# Side-chain replacements in a nanobody against a thioredoxin family protein

The target is a thioredoxin family protein from Bacillaceae.

Target sequence: MSKSILKFSRVGCNPCKVMSNFLQDKGVDYKELDVEEDAQLAVQYGIGGVPTLLLVDENNDVLDRVVGFNPSDIEELISKQ

Starting nanobody binder, numbered sequentially like the target: DVQLVESGGGLVQPGGSLRLSCAASESSFLDGATAWYRQGPGEQRELVAVIWADGGTVYADSVKGRFTISRDNAKNMVYLLMSNLRPEDTAVYYCNRGKDSPWGQGTQVTVSS

The predicted pose of the binder on its target:
Amino acid sequence: MSKSILKFSRVGCNPCKVMSNFLQDKGVDYKELDVEEDAQLAVQYGIGGVPTLLLVDENNDVLDRVVGFNPSDIEELISKQ
Amino acid sequence: DVQLVESGGGLVQPGGSLRLSCAASESSFLDGATAWYRQGPGEQRELVAVIWADGGTVYADSVKGRFTISRDNAKNMVYLLMSNLRPEDTAVYYCNRGKDSPWGQGTQVTVSS
């Protein structure tokens, strides 16, 4: 039962960098996706802005979502992995 | 679910311009992304342009430099300005906010000499 963490970001996004540093400090594995490079996927997931963090299952169904940099919400999402 | 209504399509000659409009009944554009798609005859619906909540934009390679997406938050409108139109741009154009949003009727754009 494999769950993945996806992080949607954009070049030049300071809150995206803050989120990346936070995740890396916690040793969290995640896939970085760029809303400009992966725009169709981002729209399909209903991404409205960056950064956005998703927890997805092996079928890529969304289990949890954090919009913006919110450490408490991010920690809760990670705990579900 | 926000109701989105497309308008502004029509018949135009190659090289011409049109501005499509995407209207919402409320200020939902402020909190999310809006995308334009198109579907040509016998084709799958394809992404054309996106405008994100922060104002950033993305364009399909086939329309870069010719199409401009923009937003007027005061009027709850998103626009697609199409310039230097070509016959291959002929399609029904749709605006949409994502996977769970219903599709509208679309607006027909026909580029023909």

All structures and binding outcomes here are computed predictions rather than measurements.

## The surface facing target V43

The first variant makes the binder replacements A35T and W52K. The predicted effect is strongly negative. In the starting design, A35 in CDR1 rests against target V43, while W52 in CDR2 covers target V35, A39, A42 and V43. The variant has no reliable docked structure. Charged lysine is probably a poor substitute for an aromatic ring on this nonpolar patch, although threonine may share the blame.

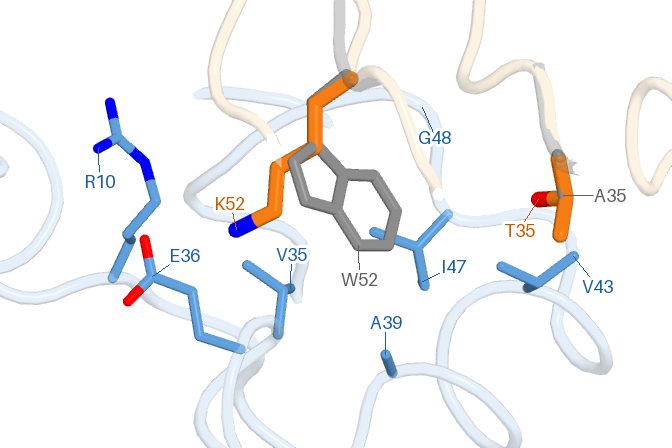
W52K and A35T laid onto the earlier pose near target V35, A39 and V43, with old side chains gray, new ones orange and target residues blue. Here and below, any dashes link polar atoms that lie close in one sampled model; a bond that most other predictions lack is treated as absent in the text.

Again from the starting design, T57A is combined with G98R, and the predicted effect is negative. Binder T57 only grazes target E36, and binder G98 only grazes target V43. Such faint contacts do little to explain why the model can no longer place the binder confidently.

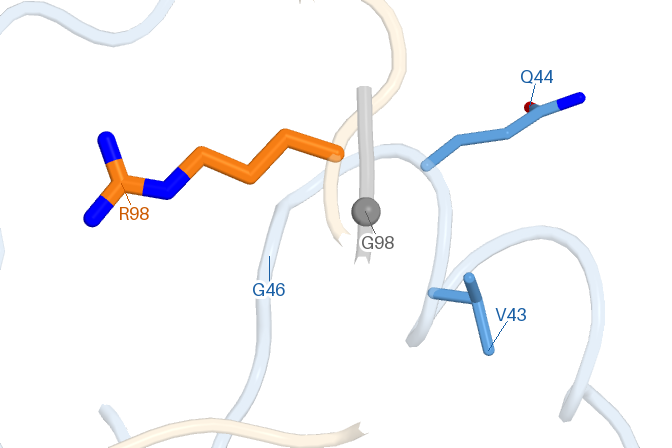
G98R near target V43, Q44 and G46.

Pairing A35I with V50T has a large negative predicted effect. Binder A35 and V50 both lie against the helical target residue V43. Isoleucine adds bulk, while threonine keeps valine's shape but exchanges a methyl for a hydroxyl. No dependable pose emerges, so crowding and added polarity both remain possible causes.

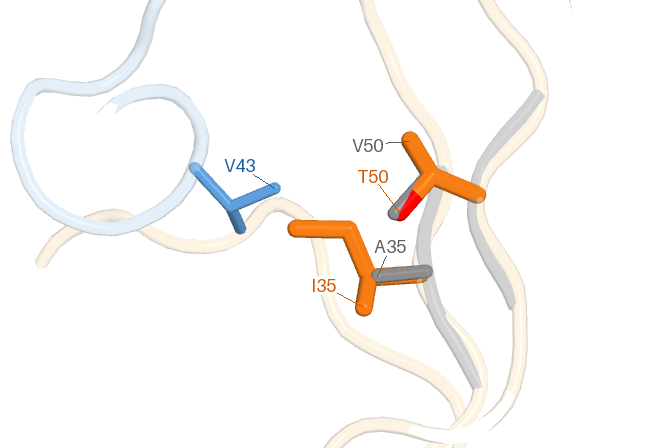
A35I and V50T laid onto the earlier pose beside target V43.

## CDR2 and its neighbors

For A53F with V58L, the predicted effect is negative. Binder A53 forms a backbone-to-backbone hydrogen bond with target G48, and binder V58 sits against target E36 and A39. Both new side chains are larger and might disturb this close approach, but the variant's placement is too uncertain to tell.

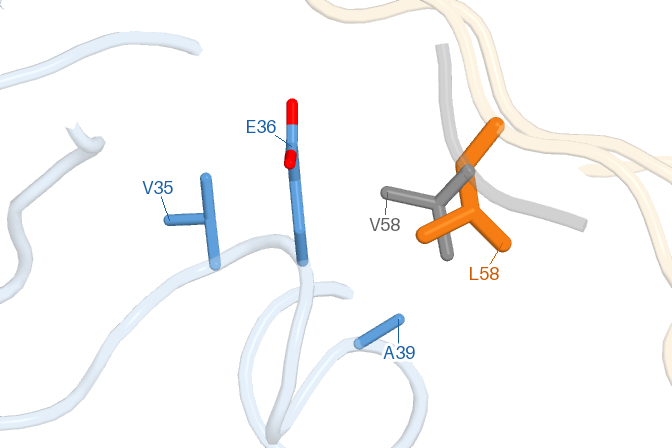
V58L near target V35, E36 and A39.

The next variant carries A35P and D54A, with a negative predicted effect. Alanine cannot make the salt bridge that joins binder D54 to target R10. Proline removes a backbone NH and restricts the chain where binder A35 meets target V43. Either change could account for the absence of a trustworthy pose.

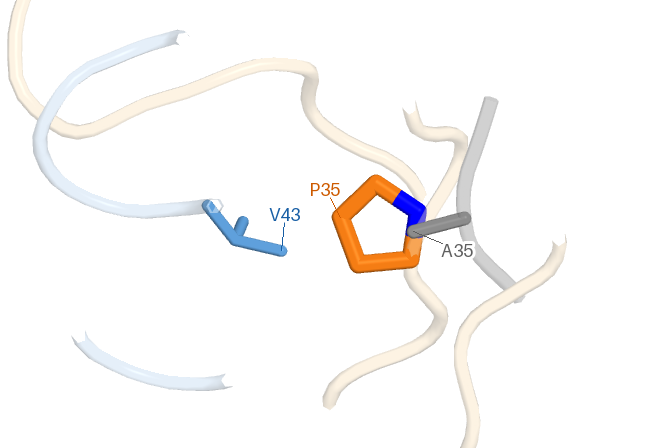
A35P beside target V43.

V50L and D54E together give a strongly negative predicted effect. Both look conservative: leucine keeps a hydrocarbon available for target V43, and glutamate keeps a negative charge for target R10. Yet each adds a carbon, and the binder no longer docks convincingly. Length and shape may matter here as much as chemical class.

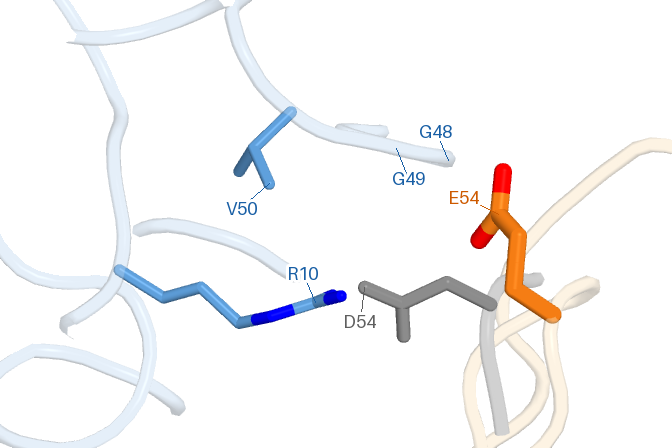
D54E near target R10, G48, G49 and V50.

With G32A and V50N, the predicted effect is negative. Binder G32 just brushes target G48, and alanine restricts its backbone freedom. Asparagine puts a polar amide where binder V50 meets the methyl groups of target V43. Both are plausible costs, though no reliable pose is available to separate them.

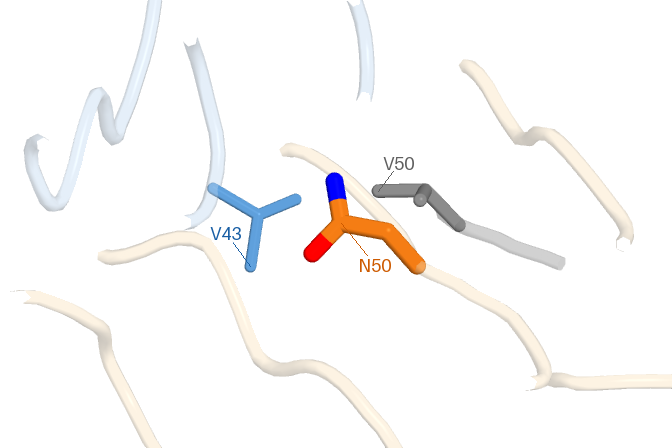
V50N beside target V43.

The starting design next receives W52F and K99Q. The predicted effect is strongly positive, and this variant becomes the best design so far. Binder F52 keeps tryptophan's contacts with target V35 and A42 but gives up A39 and V43. In CDR3, binder K99 simply lay against target Q44, whereas Q99 forms a backbone-to-backbone hydrogen bond with it and rests on target Y45 and G46.

Unchanged binder residues gain contacts too. A33 meets target V43, A53 settles against target G48, and D54 adds a backbone hydrogen bond to that same glycine. The smaller ring may let CDR2 sit closer to the target loop while glutamine helps seat CDR3, but neither replacement is tested alone.

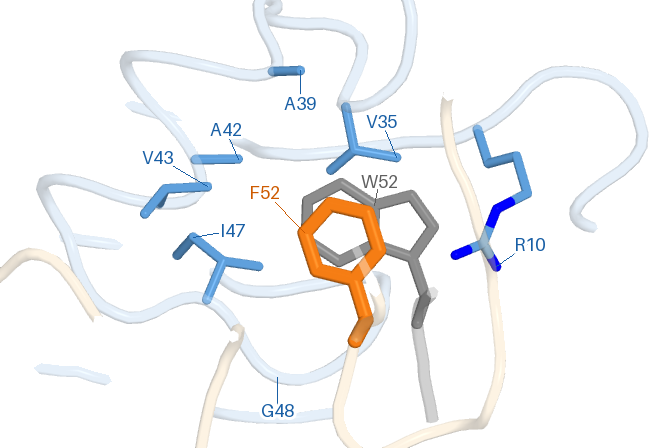
W52F among target V35, A39, A42, V43 and G48.

## CDR1 and the target's glycine-rich loop

Adding D31S and A33S to this design has a positive predicted effect, and both are carried forward in the best design so far. Binder D31 lightly touched target G46 and G48, and S31 brushes only G48. At binder position 33, alanine's contact with target V43 gives way to a hydrogen bond from serine to the backbone of target I47. Binder F52 also gains contact with target G48. A small hydroxyl is well suited to reaching an exposed loop backbone, although the removal of aspartate's charge may also contribute.

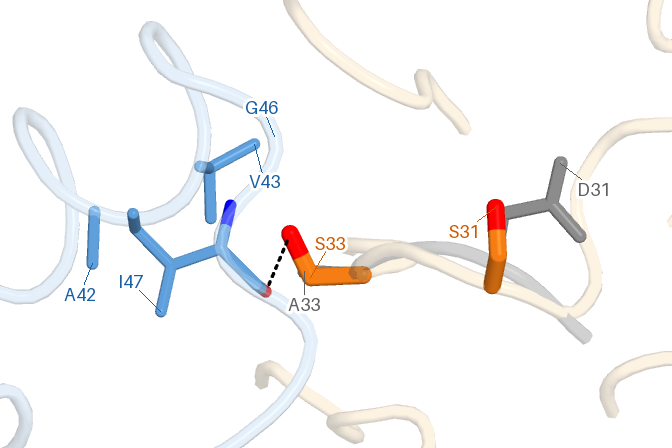
A33S and D31S near target V43, G46 and I47.

When S33Q and D54E are introduced, the predicted effect is negative. The binder adopts a different pose, in which Q33 lies against target G49 and V50 and hydrogen-bonds to the backbone of target V50 instead of I47. Binder E54 retains the salt bridge to target R10 but loses aspartate's backbone bond with target G48 and its contact with G49. The longer side chains seem to find partners at the expense of the close fit along the loop.

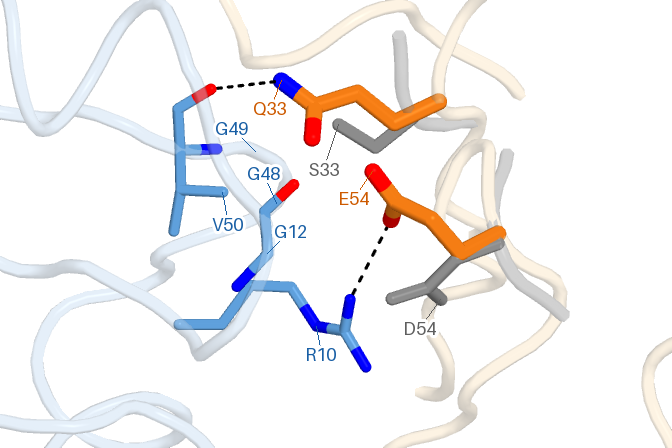
S33Q and D54E near target R10, G48, G49 and V50, with the old binder laid onto the new pose.

Returning to the best design so far, G32L with D54F produces a large negative predicted effect. Binder G32 skimmed target G46, I47 and G48, and leucine merely skims G46 and G48. Binder F54 lies against target R10 and V35, but the salt bridge, the backbone bond to target G48 and the contact with G49 are gone. Binder F52 also loses target G48. The new packing apparently cannot repay these losses.

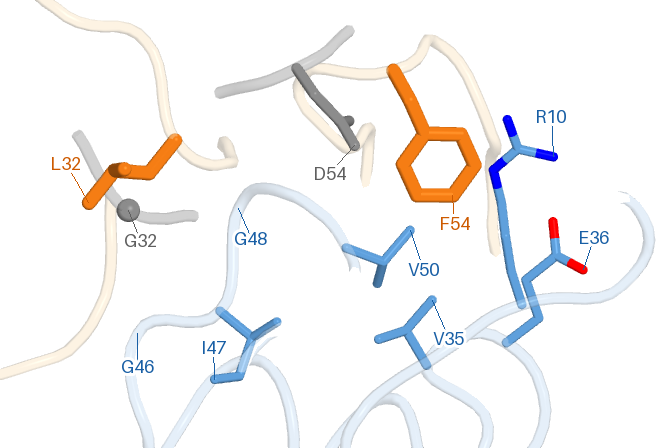
D54F and G32L near target R10, V35, G46 and G48.

The predicted effect of G32I with F52H is strongly negative. Histidine keeps a ring where binder F52 covers target V35, A42 and G48, but it is smaller and more polar. Isoleucine puts a branched side chain beside the target loop, where there was none. The pose becomes uncertain, perhaps for both reasons.

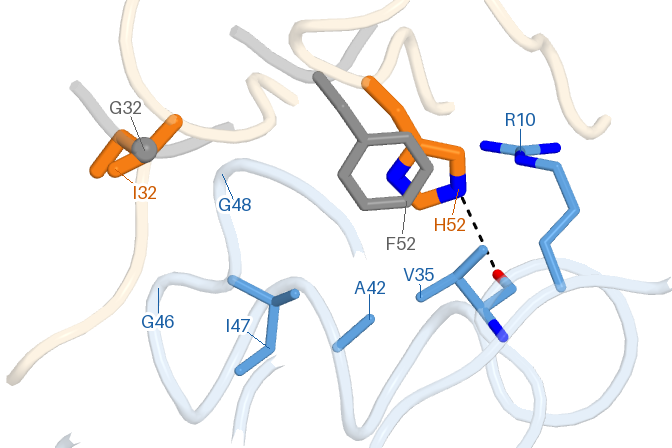
F52H and G32I near target V35, A42, I47 and G48.

A related variant combines G32V and F52S, and its predicted effect is also strongly negative. Serine is too small to span target V35, A42 and G48 as phenylalanine does, while valine again adds branching at binder position 32. With no credible docked structure, lost nonpolar coverage is a likely but unproven explanation.

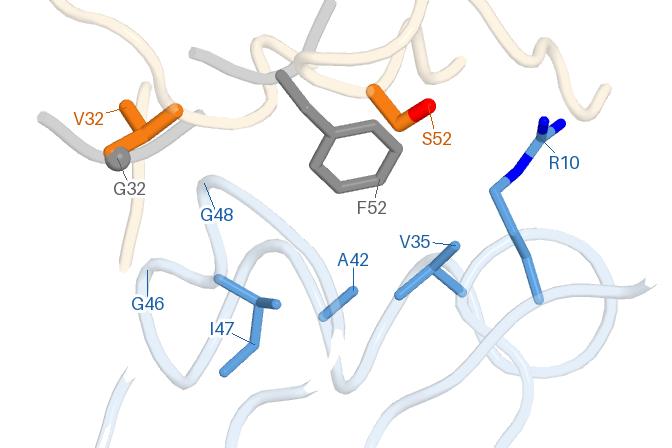
F52S and G32V near target V35, A42, G46 and G48.

## Positions facing target R10 and the helix

A35L and D54Y have a large negative predicted effect. Leucine enlarges the small binder side chain against target V43. Tyrosine replaces the compact acid that pairs with target R10 and fits along target G48 and G49. The model finds no firm placement, consistent with crowding, loss of the charge pair or both.

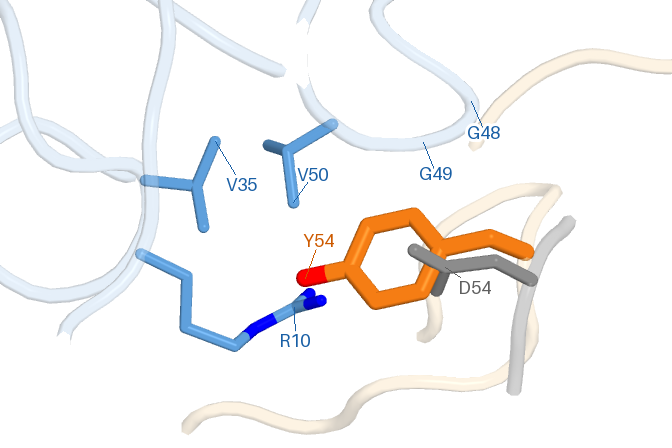
D54Y laid onto the earlier pose near target R10, G48 and G49.

For G32K with R97K, the predicted effect is strongly negative. Binder K97 grazes target V43 just as arginine did. Binder K32 makes no persistent contact in place of glycine's light touch on the target loop, and binder F52 loses target G48. These small changes only partly explain so large an effect.

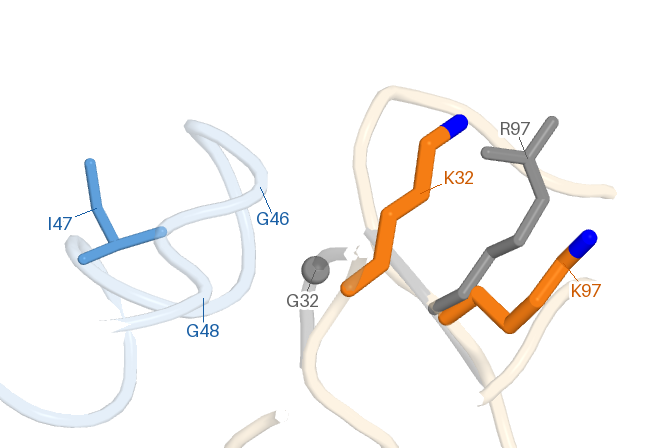
G32K and R97K with target G46, I47 and G48.

Combining F52R with R97Y gives a strongly negative predicted effect. Arginine brings a charge to the nonpolar site formed by target V35, A42 and G48, while tyrosine replaces a binder residue that scarcely reaches target V43. No reliable pose remains. The result fits a preference for a nonpolar ring at binder position 52, though R97Y may also contribute.

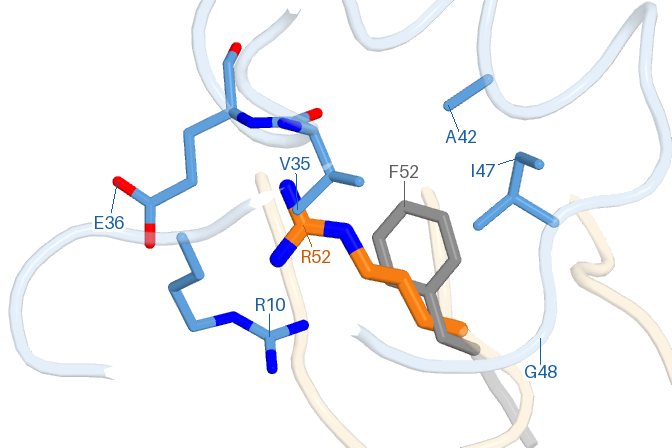
F52R laid onto the earlier pose near target R10, V35, A42 and G48.

## What this target wants from a binder

The best design overall carries D31S, A33S, W52F and K99Q. It has a confidently modelled interface and is predicted to bind far better than the starting design.

Final sequence: DVQLVESGGGLVQPGGSLRLSCAASESSFLSGSTAWYRQGPGEQRELVAVIFADGGTVYADSVKGRFTISRDNAKNMVYLLMSNLRPEDTAVYYCNRGQDSPWGQGTQVTVSS

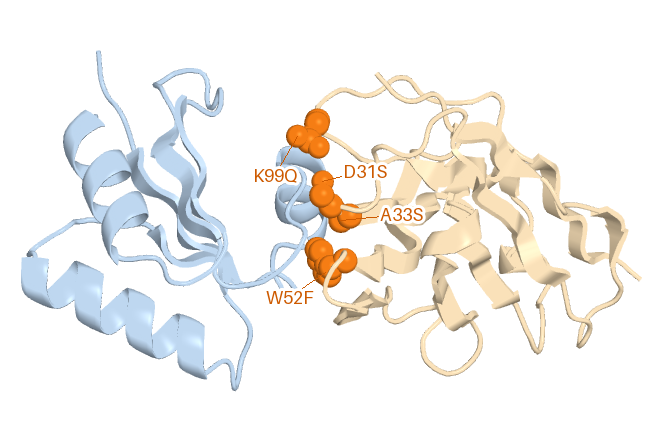
The final complex, with the target pale blue, the binder pale orange and side chains that differ from the start as orange spheres.

The predictions favor compact nonpolar side chains against the target's helix. Binder A35 and V50 meet target V43, framework L47 meets target A39 and Q40, and binder V58 meets target E36 and A39. At binder position 52, the favored design uses phenylalanine to cover target V35, A42 and G48.

Along the adjoining stretch, the predictions favor hydrogen bonds to the target's backbone. Binder S33 reaches target I47, the backbones of binder A53 and D54 pair with target G48, and the backbone of binder Q99 pairs with target Q44. Binder position 54 appears to need a short acid, which can reach target R10 while staying close to the loop.

The predictions disfavor replacing binder G32, enlarging A35, making V50 longer or polar, putting polar or charged side chains at position 52, and lengthening or neutralizing D54. Because every replacement is tested with a partner, these preferences are inferred from recurring patterns rather than established one residue at a time.